# An antibody on the acidic helices of a DUF1048 protein

The surface this antibody Fv covers is a stretch of helices and short loops, rich in aspartate and glutamate, with hydrophobic side chains between them. It belongs to a DUF1048 domain-containing protein from Actinomycetes. All structures and binding effects here come from a prediction model, not from laboratory measurements.

Target: MFVTDMIEQKKHFKRYKARKEQLPKPYRKVMDAVERYFWNFASAKGDSVLRLLDDTLDLMEQAAADSTAIRDIVGDDPVEFAEELMRNYPETLWIDKERERLTKTINGIAGDHDDRGPAAR

Starting antibody: VH: QVQLQQSGAEVKKPGESLKISCEASGYDFGLNYIGWVRQMPGKGLEWMGIILPIISRARYSPPFQGQVTITADRSITTAYLEWSSLKASDTAMYYCAREPFPGRIPGADPWGQGTLVTVSS VL: DIQMTQSPDSLAVSLGERATINCESSQTVLSSSSQRNRLAWYQQKPGQPPKLLISWASTRASGVPDRFSGSGSGTSFTLTISSLQAEDVAVYYCQQGLQYPLTFGQGTRLEIK

Backbone model:
């Protein structure tokens, strides 16, 4: 990650926080809880988390503007709500990334009979 | 009452563009997924993709990625399925269906009446 | 991707008899947070859009007759029609709702014997 990318991410996160503070209190509290959950599962790529946060904040802002009840946004299972939002950004899930990496690494090594010559590894 | 009204049947030639519509009523359009399902003549149901209108982000099943575009216009509560260049193999019935926001109830309900697209020379 | 496989591809059942349709997923469709299976069943009659029958593997949708029931868990699911009616002639589909893409089974055609 270049220094310029880190500066832009800090500026982005600052704008995000300012927007979040403008939410009506009930919606802001929900956003805070969901954001805390996201950070526990975020990968090393902060850019993906910022997109997830922006889209979730867009959802909360529109729901607040429409006076949508919190239960109607979140449903009966708040963890499932948060995890479905994260599924829109699979690159944010570190465990899925590690599963994918393991699979790709092993398949590359095991490039069995289609590996007619020695692999340069 | 929750309803999905699709645009009428289309007869097109290969290479032509097409945009079919799914107009929603009776519920919060922004906070519910709209999915698109293809059914080729005499065949089963194929999940094509989905959009959550408030986020304006579509996801596609791999065979349809890059082949169609799913969009939504919240001002007229309408979702769209668009081809830039139709092929004869696009001849099918296309359904839209509401998927409740994640964490609620799995399963699409209701479904639109379907739009028959016929592509022939 | 989660693959959904139905069996049989078609079956014929006498009026009033039990019909059983199976659906198997290539991996679990159990939601870890809710501990419920994200599995739906649909009925599609000729010339009609699909109609939701069952959500959560076993919960009947509103207006669905009691003769329709769903069961199973993990990777193996069953739709049962306890006493087949003439109006139940249709193609039946399962669909998983856990992981994108939200794949359907290939369908099971049900006829009156």
């Amino acid at each position: 990650m270049f220094v310029t990318d880190m500066i832009e991410q800090k500026k982005h996160f600052k704008r995000y926080k300012a927007r979040k503070e403008q939410l009506p209190k009930p919606y802001r509290k929900v956003m805070d809880a969901v954001e805390r959950y996201f950070w526990n599962f975020a990968s090393a790529k902060g850019d993906s988390v910022l997109r997830l946060l922006d889209d979730t904040l867009d959802l909360m802002e529109q729901a607040a503007a429409d006076s949508t009840a919190i239960r109607d946004i979140v449903g009966d299972d708040p963890v499932e709500f948060a995890e479905e939002l994260m599924r829109n950004y699979p690159e944010t899930l570190w465990i899925d990334k590690e599963r994918e990496r393991l699979t790709k690494t092993i398949n590359g090594i095991a490039g069995d009979h289609d590996d007619r010559g020695p692999a340069a590894r | 009452q929750v309803q999905l009204q699709q645009s009428g049947a289309e007869v097109k030639k290969p290479g032509e563009s097409l945009k079919i519509s799914c107009e929603a009523s009776g519920y919060d359009f922004g906070l519910n997924y709209i999915g698109w399902v293809r059914q080729m003549p005499g065949k089963g149901l194929e999940w094509m993709g989905i959009i959550l209108p408030i986020i304006s982000r579509a996801r596609y099943s791999p065979p349809f990625q890059g082949q169609v575009t799913i969009t939504a216009d919240r001002s007229i509560t309408t979702a769209y399925l668009e081809w830039s260049s139709l092929k004869a193999s696009d001849t099918a019935m296309y359904y839209c269906a509401r998927e409740p926001f994640p964490g609620r109830i799995p399963g699409a309900d209701p479904w639109g009446q379907g739009t028959l697209v016929t592509v022939s020379s | 991707d989660i693959q959904m496989t139905q069996s049989p591809d078609s079956l014929a059942v006498s009026l009033g008899e039990r019909a059983t349709i199976n659906c198997e997923s290539s991996q679990t469709v159990l939601s870890s947070s809710s501990q419920r299976n994200r599995l739906a069943w649909y009925q599609q009659k000729p010339g009609q859009p699909p109609k939701l029958l069952i959500s959560w593997a076993s919960t009947r949708a509103s207006g669905v007759p009691d003769r329709f029931s769903g069961s199973g868990s993990g990777t193996s699911f069953t739709l049962t029609i306890s006493s087949l009616q003439a109006e139940d002639v249709a193609v039946y589909y399962c669909q998983q709702g856990l992981q994108y893409p939200l794949t359907f089974g290939q369908g099971t055609r049900l006829e009156i014997k």

Numbering runs sequentially along each chain, without an antibody numbering scheme. Antibody residues are labelled heavy or light, and all others belong to the target. Each candidate is built from and compared with the working design, the best so far.

## Across the starting interface

The first candidate combines heavy I55K, heavy F101L and light R38F. Heavy Ile55 rests against Asp55, heavy Phe101 against Leu59 and Phe81, and light Arg38 forms a salt bridge with Glu80. It ranks far lower, with no reliable binding arrangement. Losing an aromatic contact and a charge pair together may be too much.

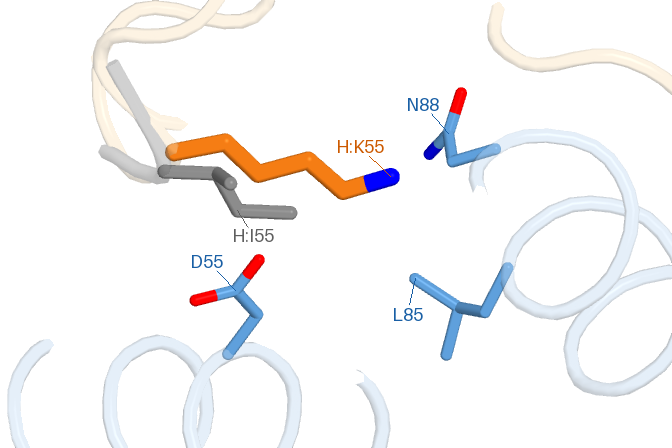
Heavy I55K overlaid on the earlier pose near Asp55, Leu85 and Asn88, with the old side chain gray, the new one orange and target residues blue. Here and below, any dashes link polar atoms that lie close in one sampled model; some don't hold up in repeat predictions, and the text doesn't count them.

Next come heavy I55D, R57E and R104V with light Y100R. Heavy Ile55 touches Asp55, heavy Arg57 lies against Tyr89 near the like-charged Arg51, heavy Arg104 hydrogen-bonds to the Asp72 backbone, and light Tyr100 to Glu84. Computed binding drops sharply, and the model cannot place the antibody with confidence. Adding acids against an acidic surface is one plausible cause.

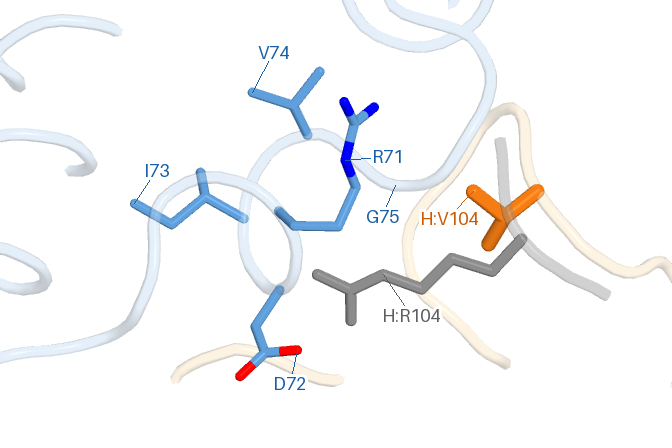
Heavy R104V overlaid on the earlier pose beside target Arg71 through Gly75.

## The heavy loops around Leu59

Heavy D28S, G30L and I105R replace an aspartate close to Asp66 and two residues without steady contacts. This candidate ranks higher and becomes the working design. The pose shifts, heavy Leu30 settles against Leu59, Gln62 and Ala63, and heavy Arg59 gains a salt bridge with Glu84. Neither heavy Ser28 nor heavy Arg105 makes steady contact, so added packing and relieved repulsion are likely contributors.

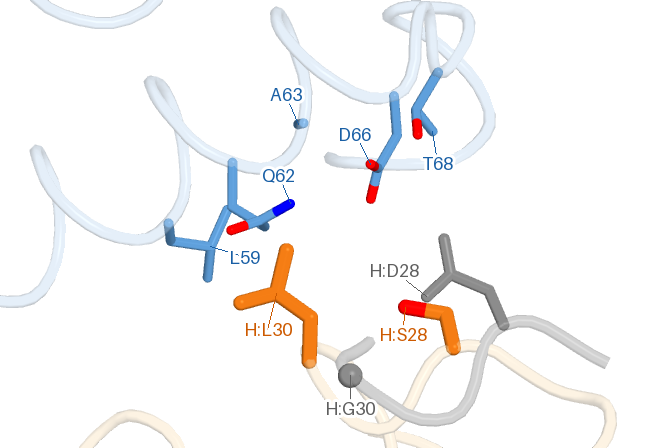
Heavy G30L and D28S near Leu59, Gln62, Ala63, Asp66 and Thr68.

Heavy L31M, F101H and G103R alter a leucine touching Leu59 and Ile73, a phenylalanine touching Phe81, Glu84 and Leu85, and a glycine grazing Glu80. The combination is predicted to be very harmful and yields no trustworthy pose. Histidine may be too polar for this patch, or arginine too bulky for the loop.

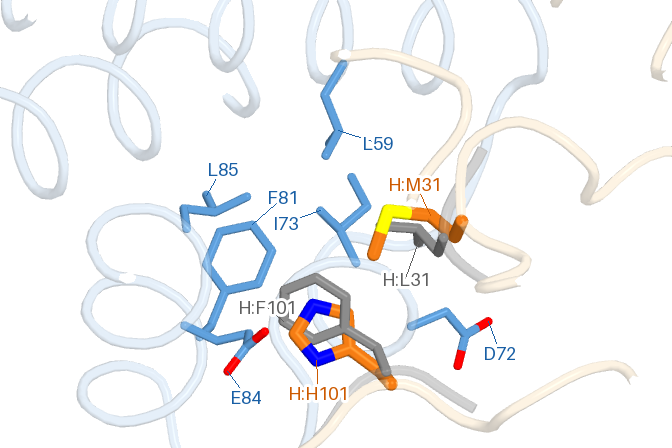
Heavy F101H and L31M overlaid on the earlier pose near Leu59, Ile73, Phe81 and Leu85.

## CDR-L1 and CDR-H3 around Glu80

Heavy P100G joins light S31R, S33T and L98R. Of the old residues, only light Ser33 has a steady contact, a hydrogen bond to Asp77. Computed binding goes up, and all four carry forward. Light Arg31 forms salt bridges with Asp77, Glu80 and Glu83, while light Thr33 keeps the hydrogen bond and touches Val79. A positive charge among those acids is the likeliest explanation, though it is not tested alone.

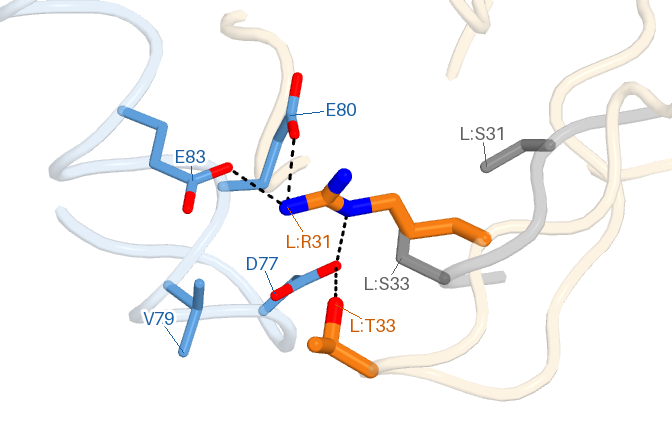
Light S31R and S33T beside Asp77, Val79, Glu80 and Glu83.

In heavy L30F, P102G and G103S, the leucine being replaced touches Gln62, the proline lies against Glu80 and Glu84, and the glycine shares a backbone hydrogen bond with Asp76. This candidate ranks worse. Heavy Phe30 adds no new partner, heavy Gly102 hardly reaches the glutamates, and heavy Ser103 trades the backbone bond for contact with Asp77. The proline-glycine pair probably helps shape the loop.

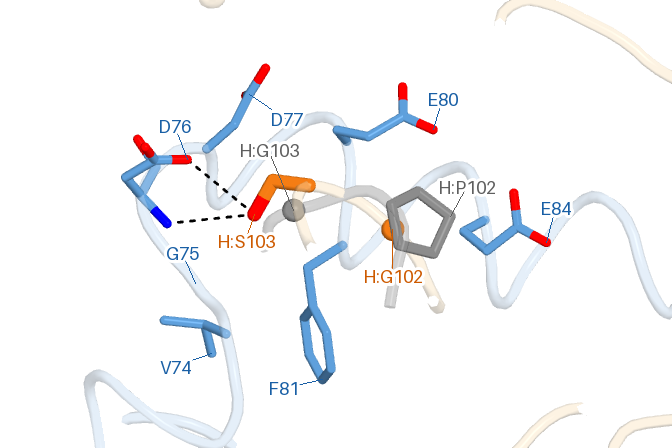
Heavy G103S and P102G near Asp76, Asp77, Glu80 and Glu84.

## The edge near Asn88

Heavy R57M replaces an arginine that hydrogen-bonds to the Asn88 backbone, touches Asn88 and Tyr89, and pairs with Glu91. The substitution is predicted to be helpful and is kept. Heavy Met57 retains only the packing against Asn88, so the contacts do not explain the gain. Perhaps a neutral side chain is cheaper to shield from water here.

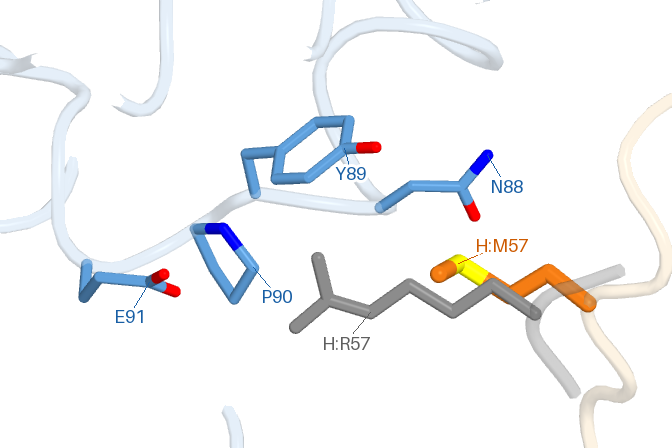
Heavy R57M beside Asn88, Tyr89, Pro90 and Glu91.

## From Asp72 to Glu84

Heavy F101N, P102L and R104I arrive with light T33A. Heavy Phe101 touches Phe81, Glu84 and Leu85, heavy Pro102 touches Glu80 and Glu84, heavy Arg104 bonds to the Asp72 and Ile73 backbone, and light Thr33 contacts Asp77 and Val79. The result ranks lower. Heavy Asn101 bonds to the Ile73 backbone, heavy Leu102 keeps only Glu80, heavy Ile104 simply leans on Asp72 and Gly75, and light Ala33 grazes Asp77. One new bond apparently cannot repay the lost packing and polar contacts.

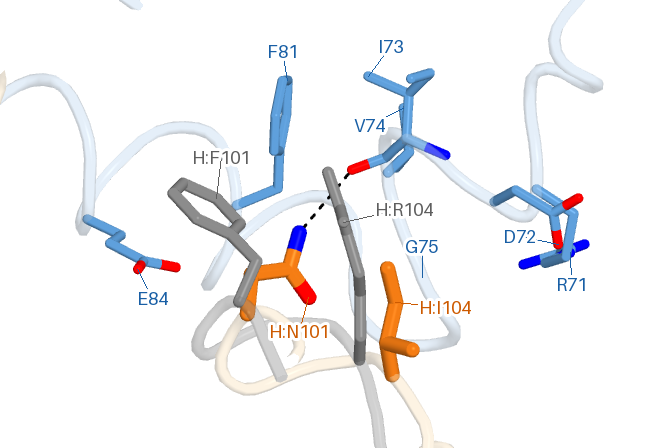
Heavy F101N and R104I near Asp72, Ile73, Gly75, Phe81 and Glu84.

Another candidate makes heavy R59I, heavy R104K and light S34Q. Heavy Arg59 engages Glu84 and Asn88, heavy Arg104 the Asp72 and Ile73 backbone, and light Ser34 hydrogen-bonds to Asp77. Computed binding falls a long way. Heavy Ile59 scarcely reaches Glu84, heavy Lys104 loses the bond to Ile73, and light Gln34 touches Asp76 and Asp77 without hydrogen bonding. Thinning this polar network is the probable cost.

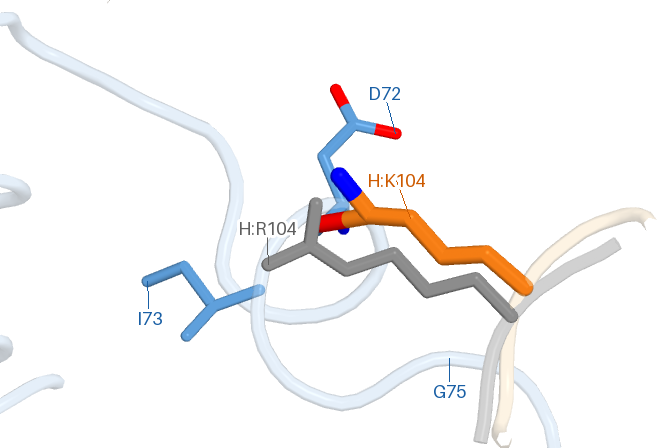
Heavy R104K beside Asp72, Ile73 and Gly75.

Heavy I34V and P106G change residues with no steady contacts, while light S34G removes the serine bonded to Asp77. This set ranks better and becomes the working design. Light Gly34 bonds to Asp77 through its backbone, and heavy Leu31 and Phe101 gain contact with Ile73. Smaller residues may let the loops settle differently, but contacts are also lost and the cause is uncertain.

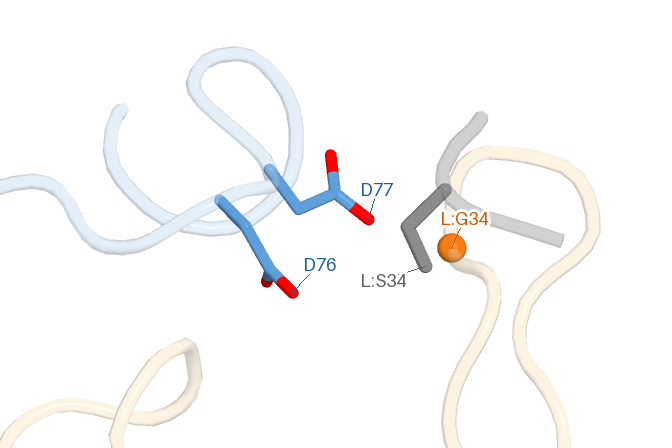
Light S34G beside Asp76 and Asp77.

Heavy N32H, heavy Y33W and light T33S follow. Heavy Asn32 has no steady partner, heavy Tyr33 packs against Glu84 and hydrogen-bonds to it, and light Thr33 bonds to Asp77. The candidate ranks higher, so these substitutions stay. Heavy Trp33 keeps the packing without the bond, the other two make no steady contact, and heavy Arg59 regains a bond to Asn88. The broader ring may help, though the contacts give no clear answer.

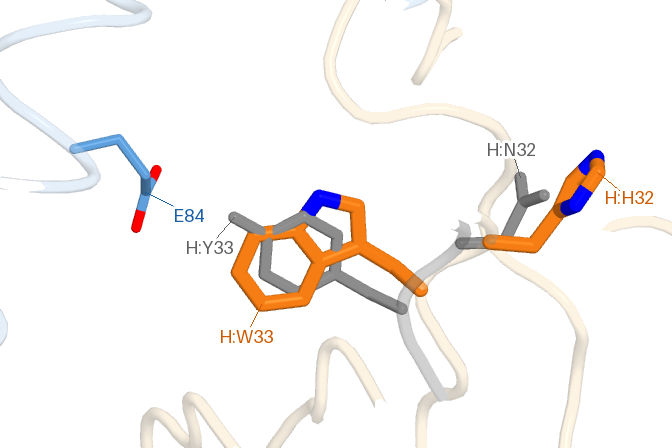
Heavy Y33W and N32H with target Glu84.

## The patch around Ile73

Heavy L31F, R59Y and F101A replace a leucine nestled against Gln62, Ala63, Asp66 and Ile73, an arginine engaging Glu84, Arg87 and Asn88, and a phenylalanine now touching Thr68 and Asp72. This ranks much worse. The pose shifts, heavy Phe31 loses Asp66 and Ile73 while gaining Leu59 and Thr68, heavy Tyr59 only brushes Asn88, and heavy Ala101 has no steady partner. Losing the salt bridge and the ring at heavy 101 likely undermines the fit.

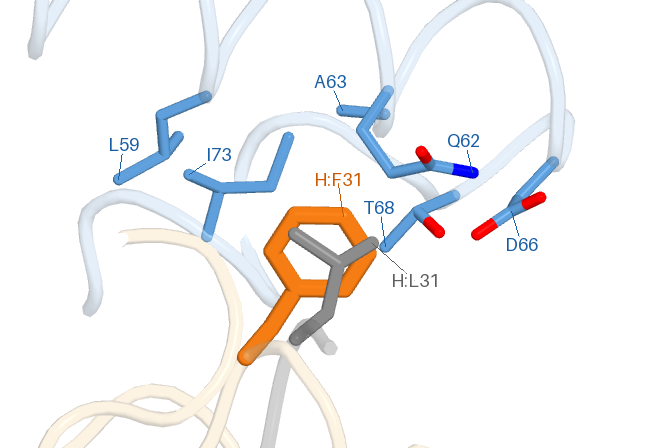
Heavy L31F near Leu59, Gln62, Ala63, Thr68 and Ile73.

Heavy L31M and F101W revisit the same leucine and phenylalanine, alongside light R36S, whose arginine just grazes Asp76. The trio is predicted to be strongly harmful. Heavy Met31 keeps most of its neighbours, light Ser36 still grazes Asp76, and heavy Trp101 reaches Leu59, Ile73 and Phe81. However, heavy Gly103 loses its backbone bonds to Asp72 and Ile73, suggesting that the larger ring displaces the loop.

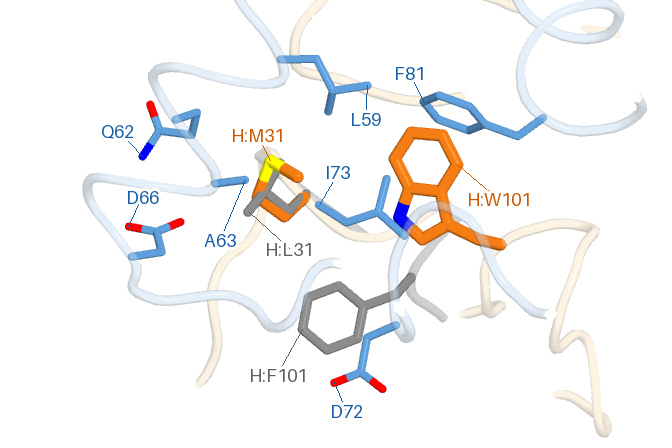
Heavy L31M and F101W near Leu59, Gln62, Asp72, Ile73 and Phe81.

## CDR-L1 beside Asp77

Heavy G107T and light G34S replace glycines without steady contacts, while light R31S removes an arginine paired with Glu80. Computed binding goes down. Light Ser31 hydrogen-bonds to Asp77 and Glu80, light Ser34 contacts Asp76 and Asp77, and heavy Thr107 finds no partner. These neutral contacts probably cannot replace the salt bridge.

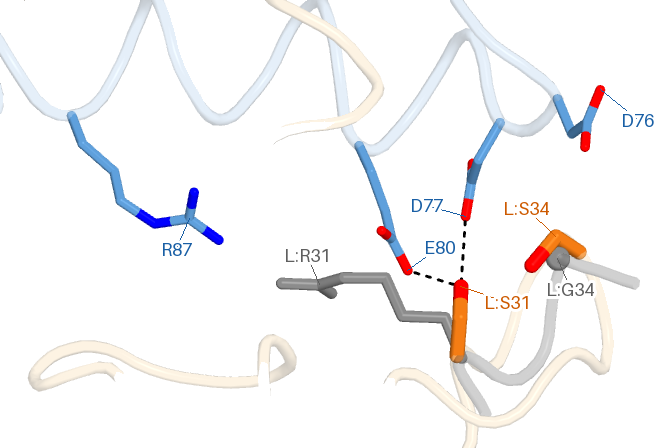
Light R31S and G34S near Asp76, Asp77 and Glu80.

## What this surface wants

The best design is the one completed by heavy N32H, heavy Y33W and light T33S. It ranks far above the start, with a confidently predicted interface.

Final antibody: VH: QVQLQQSGAEVKKPGESLKISCEASGYSFLLHWVGWVRQMPGKGLEWMGIILPIISMARYSPPFQGQVTITADRSITTAYLEWSSLKASDTAMYYCAREGFPGRRGGADPWGQGTLVTVSS VL: DIQMTQSPDSLAVSLGERATINCESSQTVLRSSGQRNRLAWYQQKPGQPPKLLISWASTRASGVPDRFSGSGSGTSFTLTISSLQAEDVAVYYCQQGRQYPLTFGQGTRLEIK

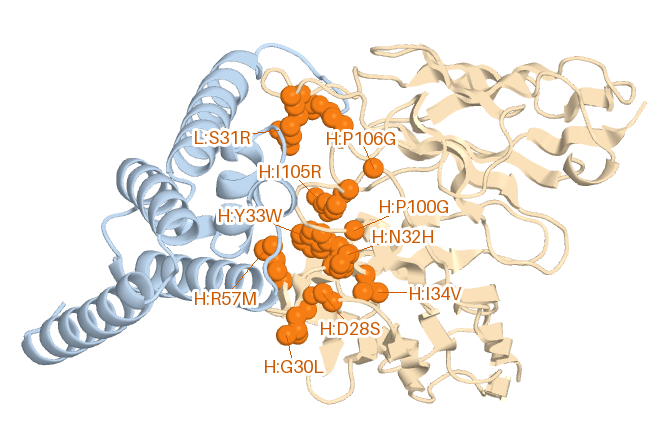
The whole final complex, target pale blue and antibody pale orange, with side chains that differ from the start as orange spheres.

The predictions favor arginines facing the target's acids: light Arg31 and Arg38 at Glu80, heavy Arg59 and Arg105 at Glu84, and heavy Arg104 at Asp72. Heavy Trp33 and light Tyr100 add aromatic packing against Glu84.

Elsewhere, they favor hydrophobic side chains of the right size: heavy Leu30 and Leu31 around Gln62, heavy Ile54 and Ile55 along Asp55 to Gln62, and heavy Met57 at Leu85 and Asn88. Heavy Phe101, Pro102 and Gly103 fit the Asp72 and Ile73 region, with glycine supplying backbone hydrogen bonds. Small residues suit heavy 28, where serine bonds to Asp66, and light 34.

The predictions argue against placing acids near target acids, removing the arginines at Asp72, Glu80 and Glu84, or replacing heavy Leu31 or Phe101 through Gly103. Only heavy R57M is tested alone, so these other preferences remain inferences from combinations.